# A minibinder against the acetylase RimI

The starting design was an 86-residue helical minibinder that rested two helices against its target and laid a long tail across the neighbouring surface. That target was RimI, the ribosomal protein S18 acetylase from Clostridia. All structures and outcomes here were computed, and none was measured in a lab.

Target sequence: MNIRIATNEDCRSLAILKRRVWETTYRGIYPDEKLDKYDIDLNENKFKDMIKQQSQKLIVVLNDSEIIGYMSYGKILRAFDEHTHDIGLLYLAKEYQGKGIGLDLFQFAKNELKNQGVTAFIVSCNKYNLSAQQFYKKMGGQIIKVDEDNEDKSIPQVKFQFIN

Starting binder: MTVEEAIALLEREYPGMSPEQQERFLELVRLYRETGDAKYLRGLLSLAYDYAMNGGKISNRDALRLHYALFFPDGDTDEEPQATVV

Predicted structure:
């Protein structure tokens, strides 16, 4: 497995990969019309915008020449308490999930943040994505907030704190 | 998944719930059926989370289904699906 910073040339492949991950994760859960209207061009441009903004780094993981996952980490727009950095995205294609690749990516981001002097960071994940919560617990995260289901958020979050 | 299907799923889990969780389940279902108030569906969702975090066996797929059914009973949200899939 190889890890590198994403380039604009990756963004089409990233948009296609994101669609594939959404399909394998959310088909039969969210309405078909929400998933079926996935816009490749729009999502390609969202990835290009992420690369352009540079507040967070976007990296890709490859098996040979195939992009099989991606991760973002860096500064967040709004600090939570005193935390100014997070891991924002972490996606793997279904056939590469559960194989320790997520651990490798997490450790890469944690070390990168440490080298930048970041002593603590957060990860927010969907309260009802239990697999993601189990992963971040296994990575040593401490839950510091669990959103109530009567909040105005349509997707309640769990926030994990990590200490470098 | 419909609201009634979500309630049925939790009903199948009922024997594995603690006595306190069982009492909450019955009360929330009763109140929902009497009032139609969506706050009791959100209560059922919170109960499902509590059950899952305290040894209950709910698959990741079923947890996502329960979330969508009980939080969005009219079927839609503008938010993107969650950003961690590992």

The binder's third helix sat against target Tyr128 and Asp149, while its fourth reached from Tyr128 to the target loop carrying Ile29 and Tyr30. The tail passed target Trp22 and ended by pairing its backbone with the target strand at Leu90 and Leu92. Each variant was built on the best design so far, called the template.

## H67Q/A83D

Binder His67, in the fourth helix, touched target Tyr128 and Ile155 and hydrogen-bonded to the Ser154 backbone. In the tail, Ala83 lay against target Leu89 and paired with Leu90.

Predicted affinity increased greatly, and this variant became the template. Gln67 now hydrogen-bonded to target Asn126, and Asp83 to target Tyr26 and Asn129. Satisfying these polar groups probably helped, although the two contributions could not be separated.

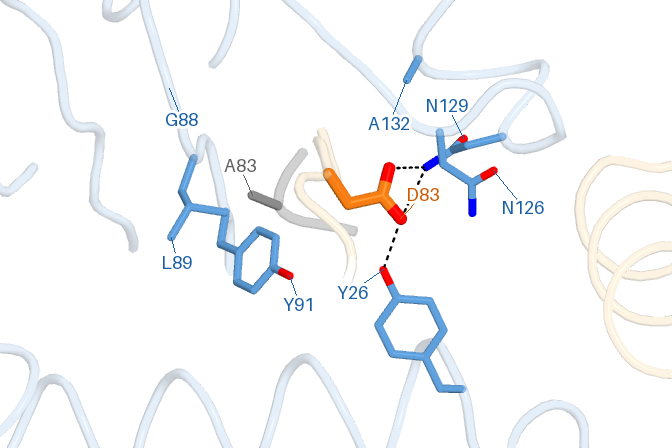
A83D, with the old side chain gray, the new one orange, and target residues including Tyr26, Tyr91 and Asn129 blue. Here and below, any dashes link polar atoms that lie close in one sampled model; the text goes by what most predictions agree on, which may be fewer bonds.

## I58F/T84I/V85S

Binder Ile58, in a loop, only grazed target Leu130. Tail residue Thr84 hydrogen-bonded to target Tyr136, while Val85 nestled against target Val21, Thr25 and Tyr91 and paired with the strand.

The modelled interaction got weaker, so the template stayed. Ile84 kept only a backbone bond to target Asn129, and Ser85 traded packing and strand pairing for a bond to target Gln97. The tail had probably lost part of its anchor.

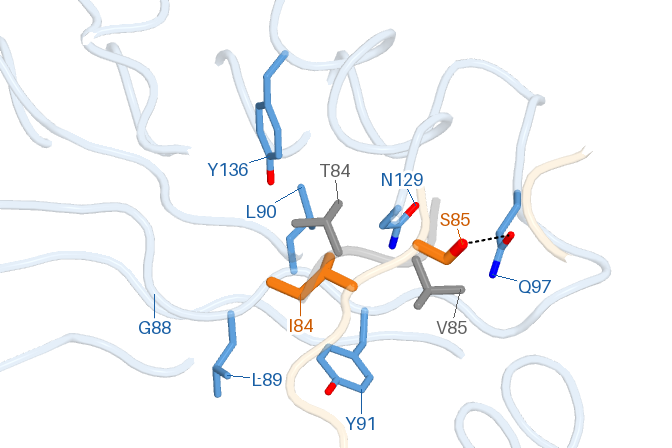
T84I and V85S near target Leu90, Tyr91, Gln97 and Tyr136.

## A52G/L64F

In the third helix, binder Ala52 scarcely reached target Leu130. In the fourth, Leu64 fitted among target Ile29, Tyr128 and Asn129.

The calculation strongly disfavored the pair. Phe64 reached target Tyr26 but left Tyr128, and binder Met53 gained contacts. The ring may have been too bulky, or glycine may have loosened its helix; the contacts alone did not settle it.

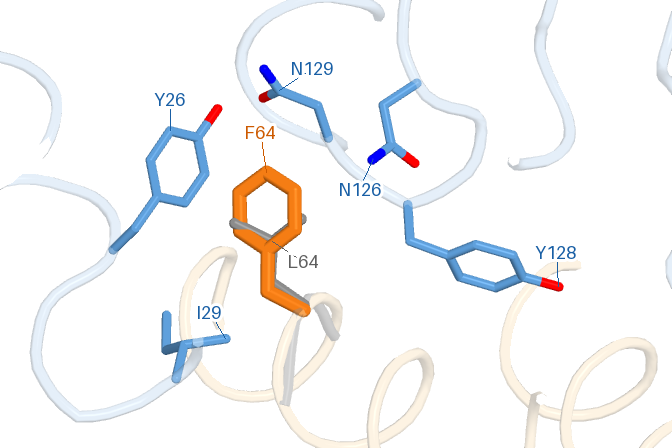
L64F among target Tyr26, Ile29, Tyr128 and Asn129.

## R65K/F71H/Q82E

Two substitutions fell in the fourth helix, where Arg65 leaned on target Ile29 and Phe71 on target Asp149, Ser154 and Pro156. The tail's Gln82 made only glancing contacts.

Together they were expected to help, and all three were carried forward. His71 hydrogen-bonded to the backbone of target Asp152, while Lys65 and Glu82 behaved much like their predecessors. A ring with polar nitrogens plausibly suited this polar loop, though no variant isolated it.

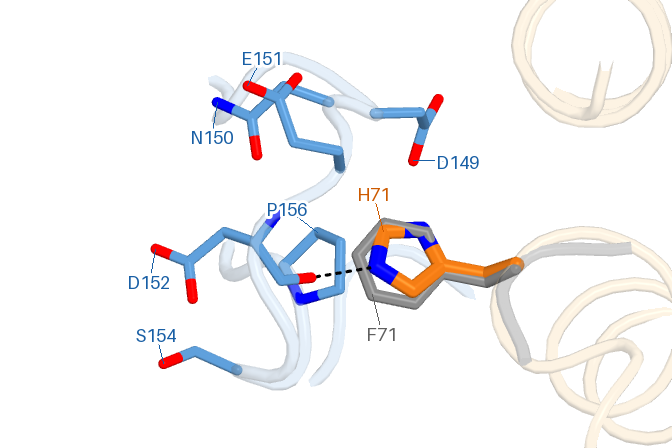
F71H beside target Asp149, Asp152, Ser154 and Pro156.

## A63I

The methyl group of binder Ala63, in the fourth helix, sat against target Tyr128 and Leu130.

With isoleucine, predicted affinity decreased. It touched the same two residues, but binder Arg42 and Leu45 each lost a hydrogen bond to the target. The larger, branched side chain probably nudged the neighbouring helix out of place.

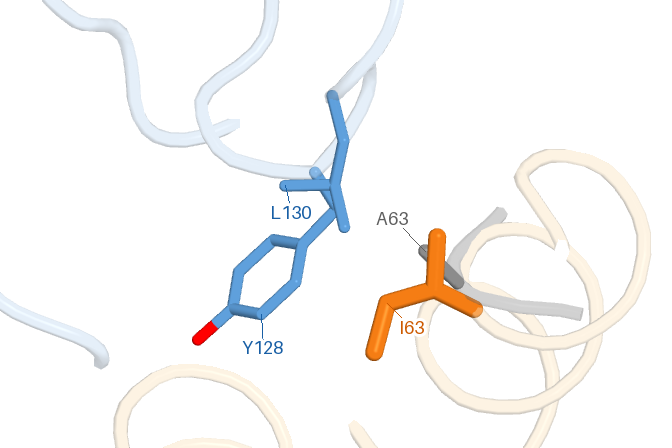
A63I against target Tyr128 and Leu130.

## Y49L/E79A/E82Q

Binder Tyr49, in the third helix, covered target Lys127, Tyr128 and Val146 and hydrogen-bonded to Gln133. In the tail, Glu79 bonded to the backbone of target Ile155, and Glu82 hardly touched anything.

The modelled interaction became much weaker. Leu49 no longer reached target Gln133 or Val146, Ala79 lost the hydrogen bond, and binder Ser46 let go of target Asp149. Shortening two well-connected side chains was the likely cost.

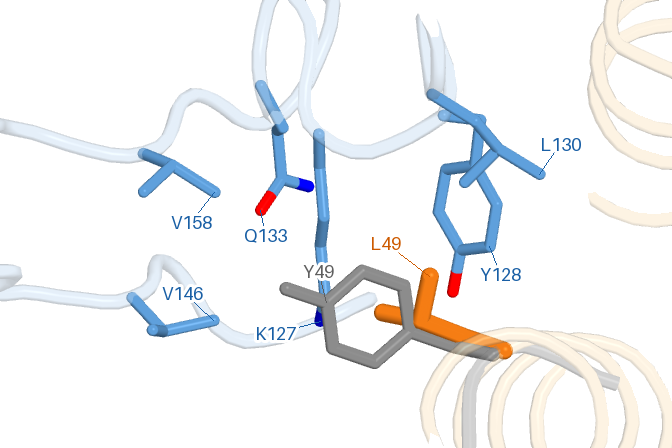
Y49L near target Lys127, Tyr128, Gln133 and Val146.

## A63S/Y68F

Both positions lay in the fourth helix, Ala63 against target Tyr128 and Leu130, and Tyr68 against target Tyr30 and Pro31.

Predicted affinity was essentially unchanged, and neither substitution was kept. Ser63 hydrogen-bonded to the backbone of target Tyr128, and Phe68 preserved the ring's contacts and added target Ile29, while binder Asn60 lost a bond. Serine was apparently small enough to fit, and the tyrosine hydroxyl seemed dispensable.

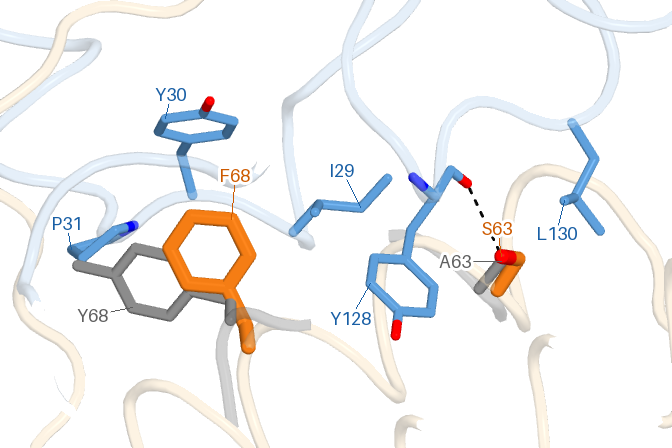
Y68F and A63S with target Tyr30, Pro31, Tyr128 and Leu130.

## R42Y/Y68Q

From the third helix, binder Arg42 lay along target Asp149, Asn150 and Glu151, hydrogen-bonding to that loop's backbone. Binder Tyr68 still covered target Tyr30 and Pro31.

This pair was expected to hurt badly. The binder could not be placed reliably, so no new contacts could be read. Removing a positive charge from an acidic loop, or a ring from a nonpolar patch, could each have contributed.

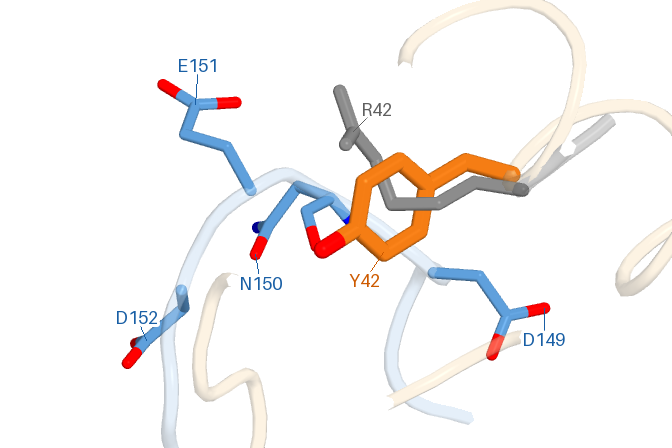
R42Y, laid onto the template's pose, beside target Asp149, Asn150, Glu151 and Asp152.

## L45F/S46N/L64E

In the third helix, Leu45 touched target Tyr128 and Asp149, and Ser46 hydrogen-bonded to that aspartate. Binder Leu64 bridged target Ile29 and Tyr128.

Predicted affinity fell sharply, and the binder's position became uncertain. A carboxylate between nonpolar side chains would be costly to bury, but crowding from the two larger residues was also a possible cause.

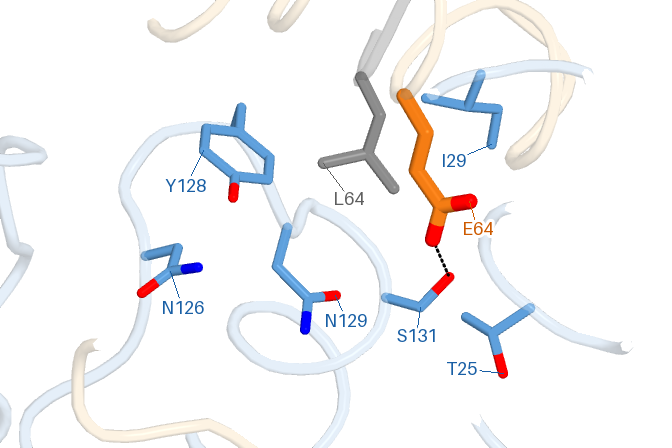
L64E with target Ile29, Tyr128 and Asn129.

## D76T/T77M

Early in the tail, Asp76 brushed target Lys153. Binder Thr77 hydrogen-bonded to that lysine's backbone and, through its own backbone, to target Lys34.

The calculation showed no real preference, and the template stood. Thr76 bonded to target Lys153, while Met77 gave up its bond there and settled against target Tyr30, Lys34 and Ile155. Gains and losses may have cancelled.

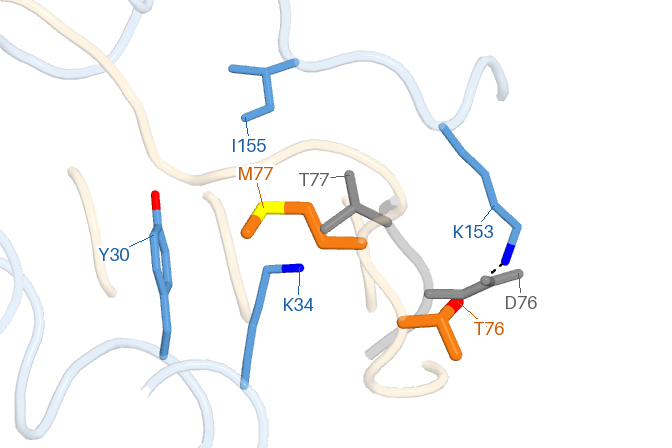
T77M and D76T near target Tyr30, Lys34, Lys153 and Ile155.

## T77F

Binder Thr77, with its hydrogen bonds to target Lys34 and Lys153, was next replaced alone.

The modelled interaction got stronger, and Phe77 joined the template. Its ring lay along target Lys153, Ser154, Ile155 and Pro156, and binder Asp78 paired its backbone with that lysine. A broad, rigid ring probably fitted this loop better than flexible methionine, which had leaned toward target Tyr30.

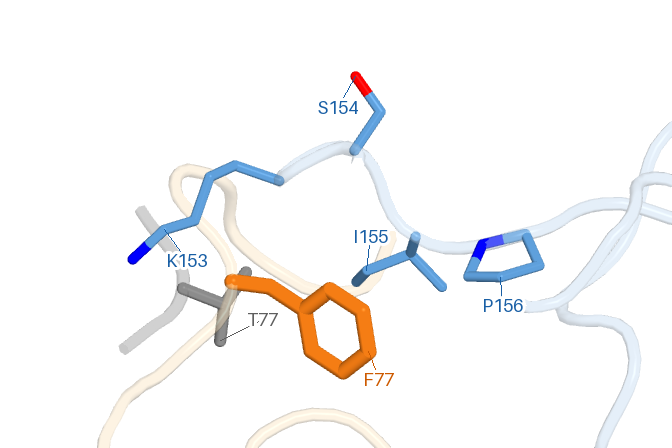
T77F against target Lys153, Ser154, Ile155 and Pro156.

## L45H

Binder Leu45 rested on target Tyr128 and Asp149, and its backbone hydrogen-bonded to the tyrosine.

Histidine was heavily disfavored by the calculation. It added a hydrogen bond to target Tyr128 but left Asp149, and binder Ala63 and Tyr68 each lost some packing. The new bond seemingly could not replace leucine's nonpolar fit.

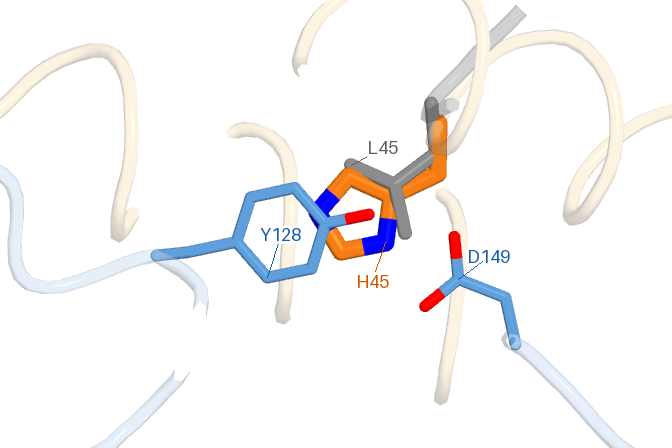
L45H beside target Tyr128 and Asp149.

## Q67I

In the fourth helix, Gln67 hydrogen-bonded to target Asn126 while lying against Tyr128.

A large decrease in predicted affinity followed. Ile67 touched target Tyr128 and Pro156, but its side chain could not hydrogen-bond, and binder His71 lost packing. This single substitution suggested that glutamine's reach and amide both mattered.

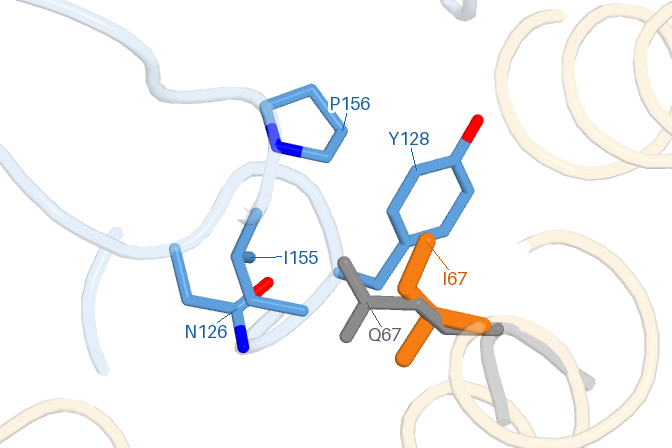
Q67I among target Asn126, Tyr128, Ile155 and Pro156.

## K65R/D83E

Binder Lys65 touched target Ile29. In the tail, Asp83 made hydrogen bonds with target Tyr91, Asn126 and Asn129.

These conservative substitutions were expected to hurt, and were dropped. Arg65 kept the same contact, whereas Glu83 left both asparagines for target Tyr26 and backbone pairing with Leu90. The extra methylene probably carried the carboxylate beyond its partners.

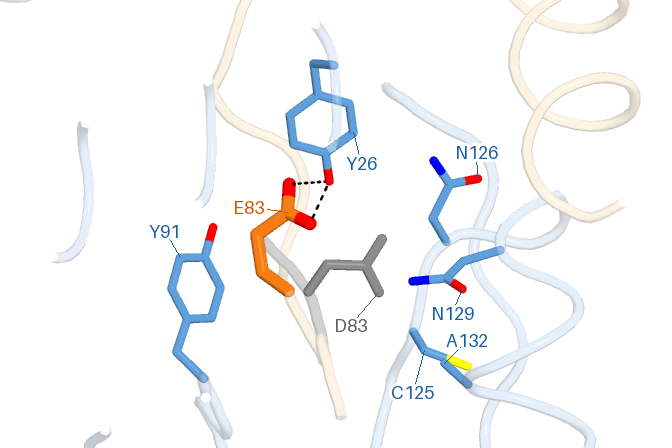
D83E near target Tyr26, Tyr91, Asn126 and Asn129.

## R61K/E79L

From the fourth helix, Arg61 hydrogen-bonded to the backbone of target Thr25 and Arg27. The tail's Glu79 bonded to target Ser154 and Ile155.

The calculation disfavored this variant. Lys61 retained only its contact with target Ile29, and Leu79 moved to target Trp22 and Tyr30. The new packing apparently did not repay the hydrogen bonds lost at both positions.

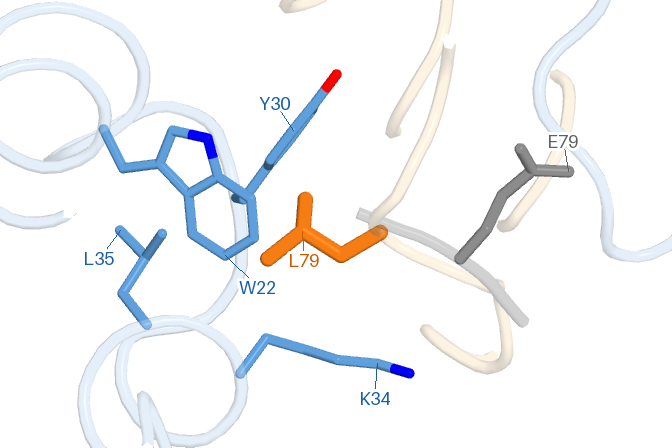
E79L, with the old binder laid onto the new pose, near target Trp22, Tyr30 and Lys34.

## I58E/F72Y/P81A

Binder Ile58 sat at the fringe, by target Leu130. Just past the fourth helix, Phe72 touched target Glu151, Asp152 and Lys153, while the tail's Pro81 tucked against target Trp22, Tyr26 and Tyr30.

The modelled interaction weakened greatly, and the binder shifted. Glu58 had no lasting partner, Tyr72 moved to target Ile155, and Ala81 left the aromatic cluster. Losing proline, which stiffens a chain and stacks well on rings, was one plausible cause.

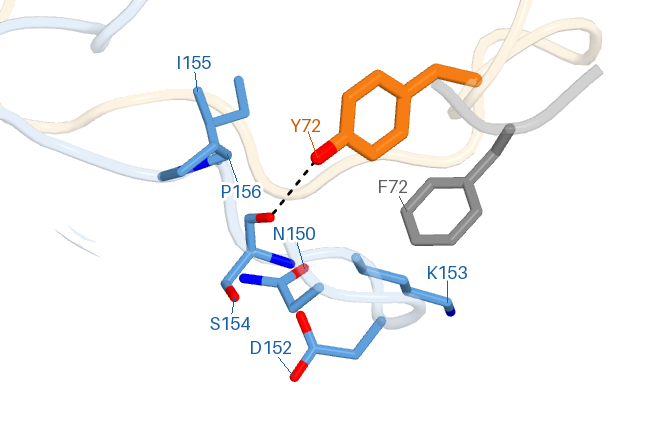
F72Y, with the old binder laid onto the new pose, near target Asp152, Lys153 and Ile155.

## K65R/Q67Y/P73V

Binder Lys65 leaned on target Ile29, Gln67 held its bond to target Asn126, and the binder's loop residue Pro73 had no consistent contact.

Predicted affinity dropped steeply. Tyr67 touched target Tyr128 and Pro156 without bonding to Asn126, Arg65 only skimmed target Ile29, and Val73 stayed unengaged. The resemblance to Q67I pointed toward position 67, though the other substitutions may have contributed.

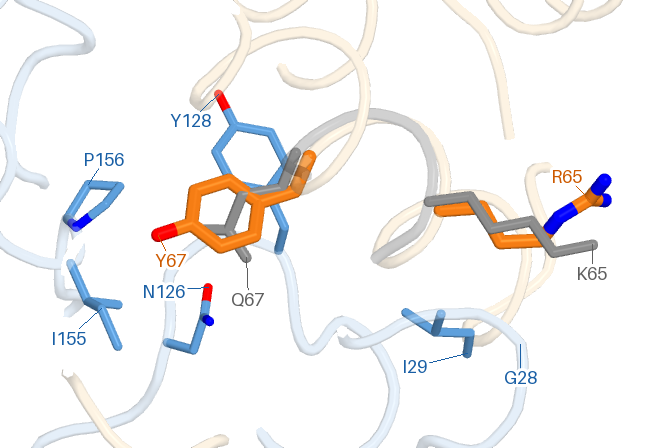
Q67Y and K65R with target Ile29, Asn126, Tyr128 and Pro156.

## L45T/F77Y/E80D

Binder Leu45 sat on target Tyr128 and Asp149, and Phe77 spanned target Lys153 through Pro156. The tail's Glu80 formed salt bridges with target Lys18 and Lys46.

The combination was strongly disfavored by the calculation. Thr45 lost target Asp149, Tyr77 swung toward target Tyr30, and Asp80 no longer reached target Lys18. Shorter side chains and a displaced ring may all have played a part.

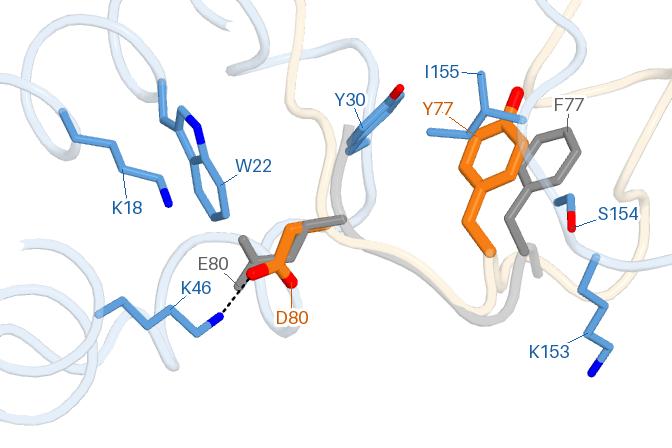
F77Y and E80D near target Lys18, Tyr30, Lys46 and Ile155.

## R65K/H67Q/F71H/T77F/Q82E/A83D

The best design was the template left by T77F. Its predicted affinity was far higher than that of the start, and its interface was modelled with confidence.

Final binder: MTVEEAIALLEREYPGMSPEQQERFLELVRLYRETGDAKYLRGLLSLAYDYAMNGGKISNRDALKLQYALHFPDGDFDEEPEDTVV

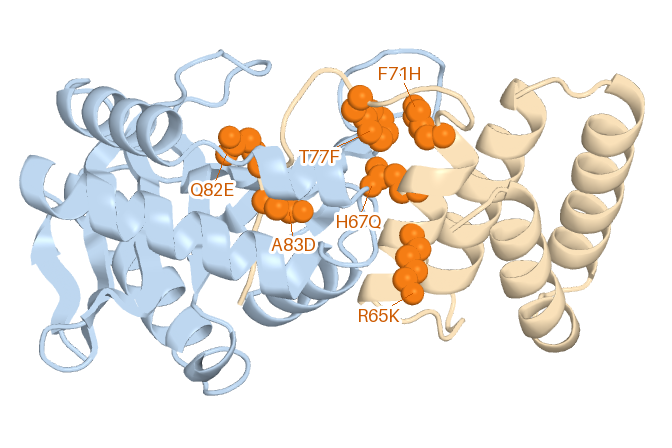
The whole final complex, with the target pale blue, the binder pale orange, and side chains that differ from the start as orange spheres.

## What this target wanted from a binder

Around target Tyr128, the predictions favored a close fit: leucines at binder positions 45 and 64, tyrosine at 49, a small residue at 63, and glutamine at 67 to reach target Asn126. Along the target loop from Asp149 to Pro156, they favored hydrogen bonds from binder Arg42, Ser46, His71 and Glu79, with phenylalanines at 72 and 77. Binder Arg61 and a ring at 68 held the target stretch from Thr25 to Pro31.

In the tail, the preferred arrangement had Glu80 reaching two target lysines, Pro81 against the aromatic cluster, Asp83 beside the asparagines, and Thr84, Val85 and Val86 along the target strand. Only positions 45, 63, 67 and 77 were changed alone, so the other preferences were less certain.

The predictions argued against adding bulk at 63, replacing Leu45 with a polar residue, exchanging hydrogen-bonding side chains for nonpolar ones, and altering the length of the acids at 80 and 83. They favored side chains that reached a partner while leaving the packing around target Tyr128 intact.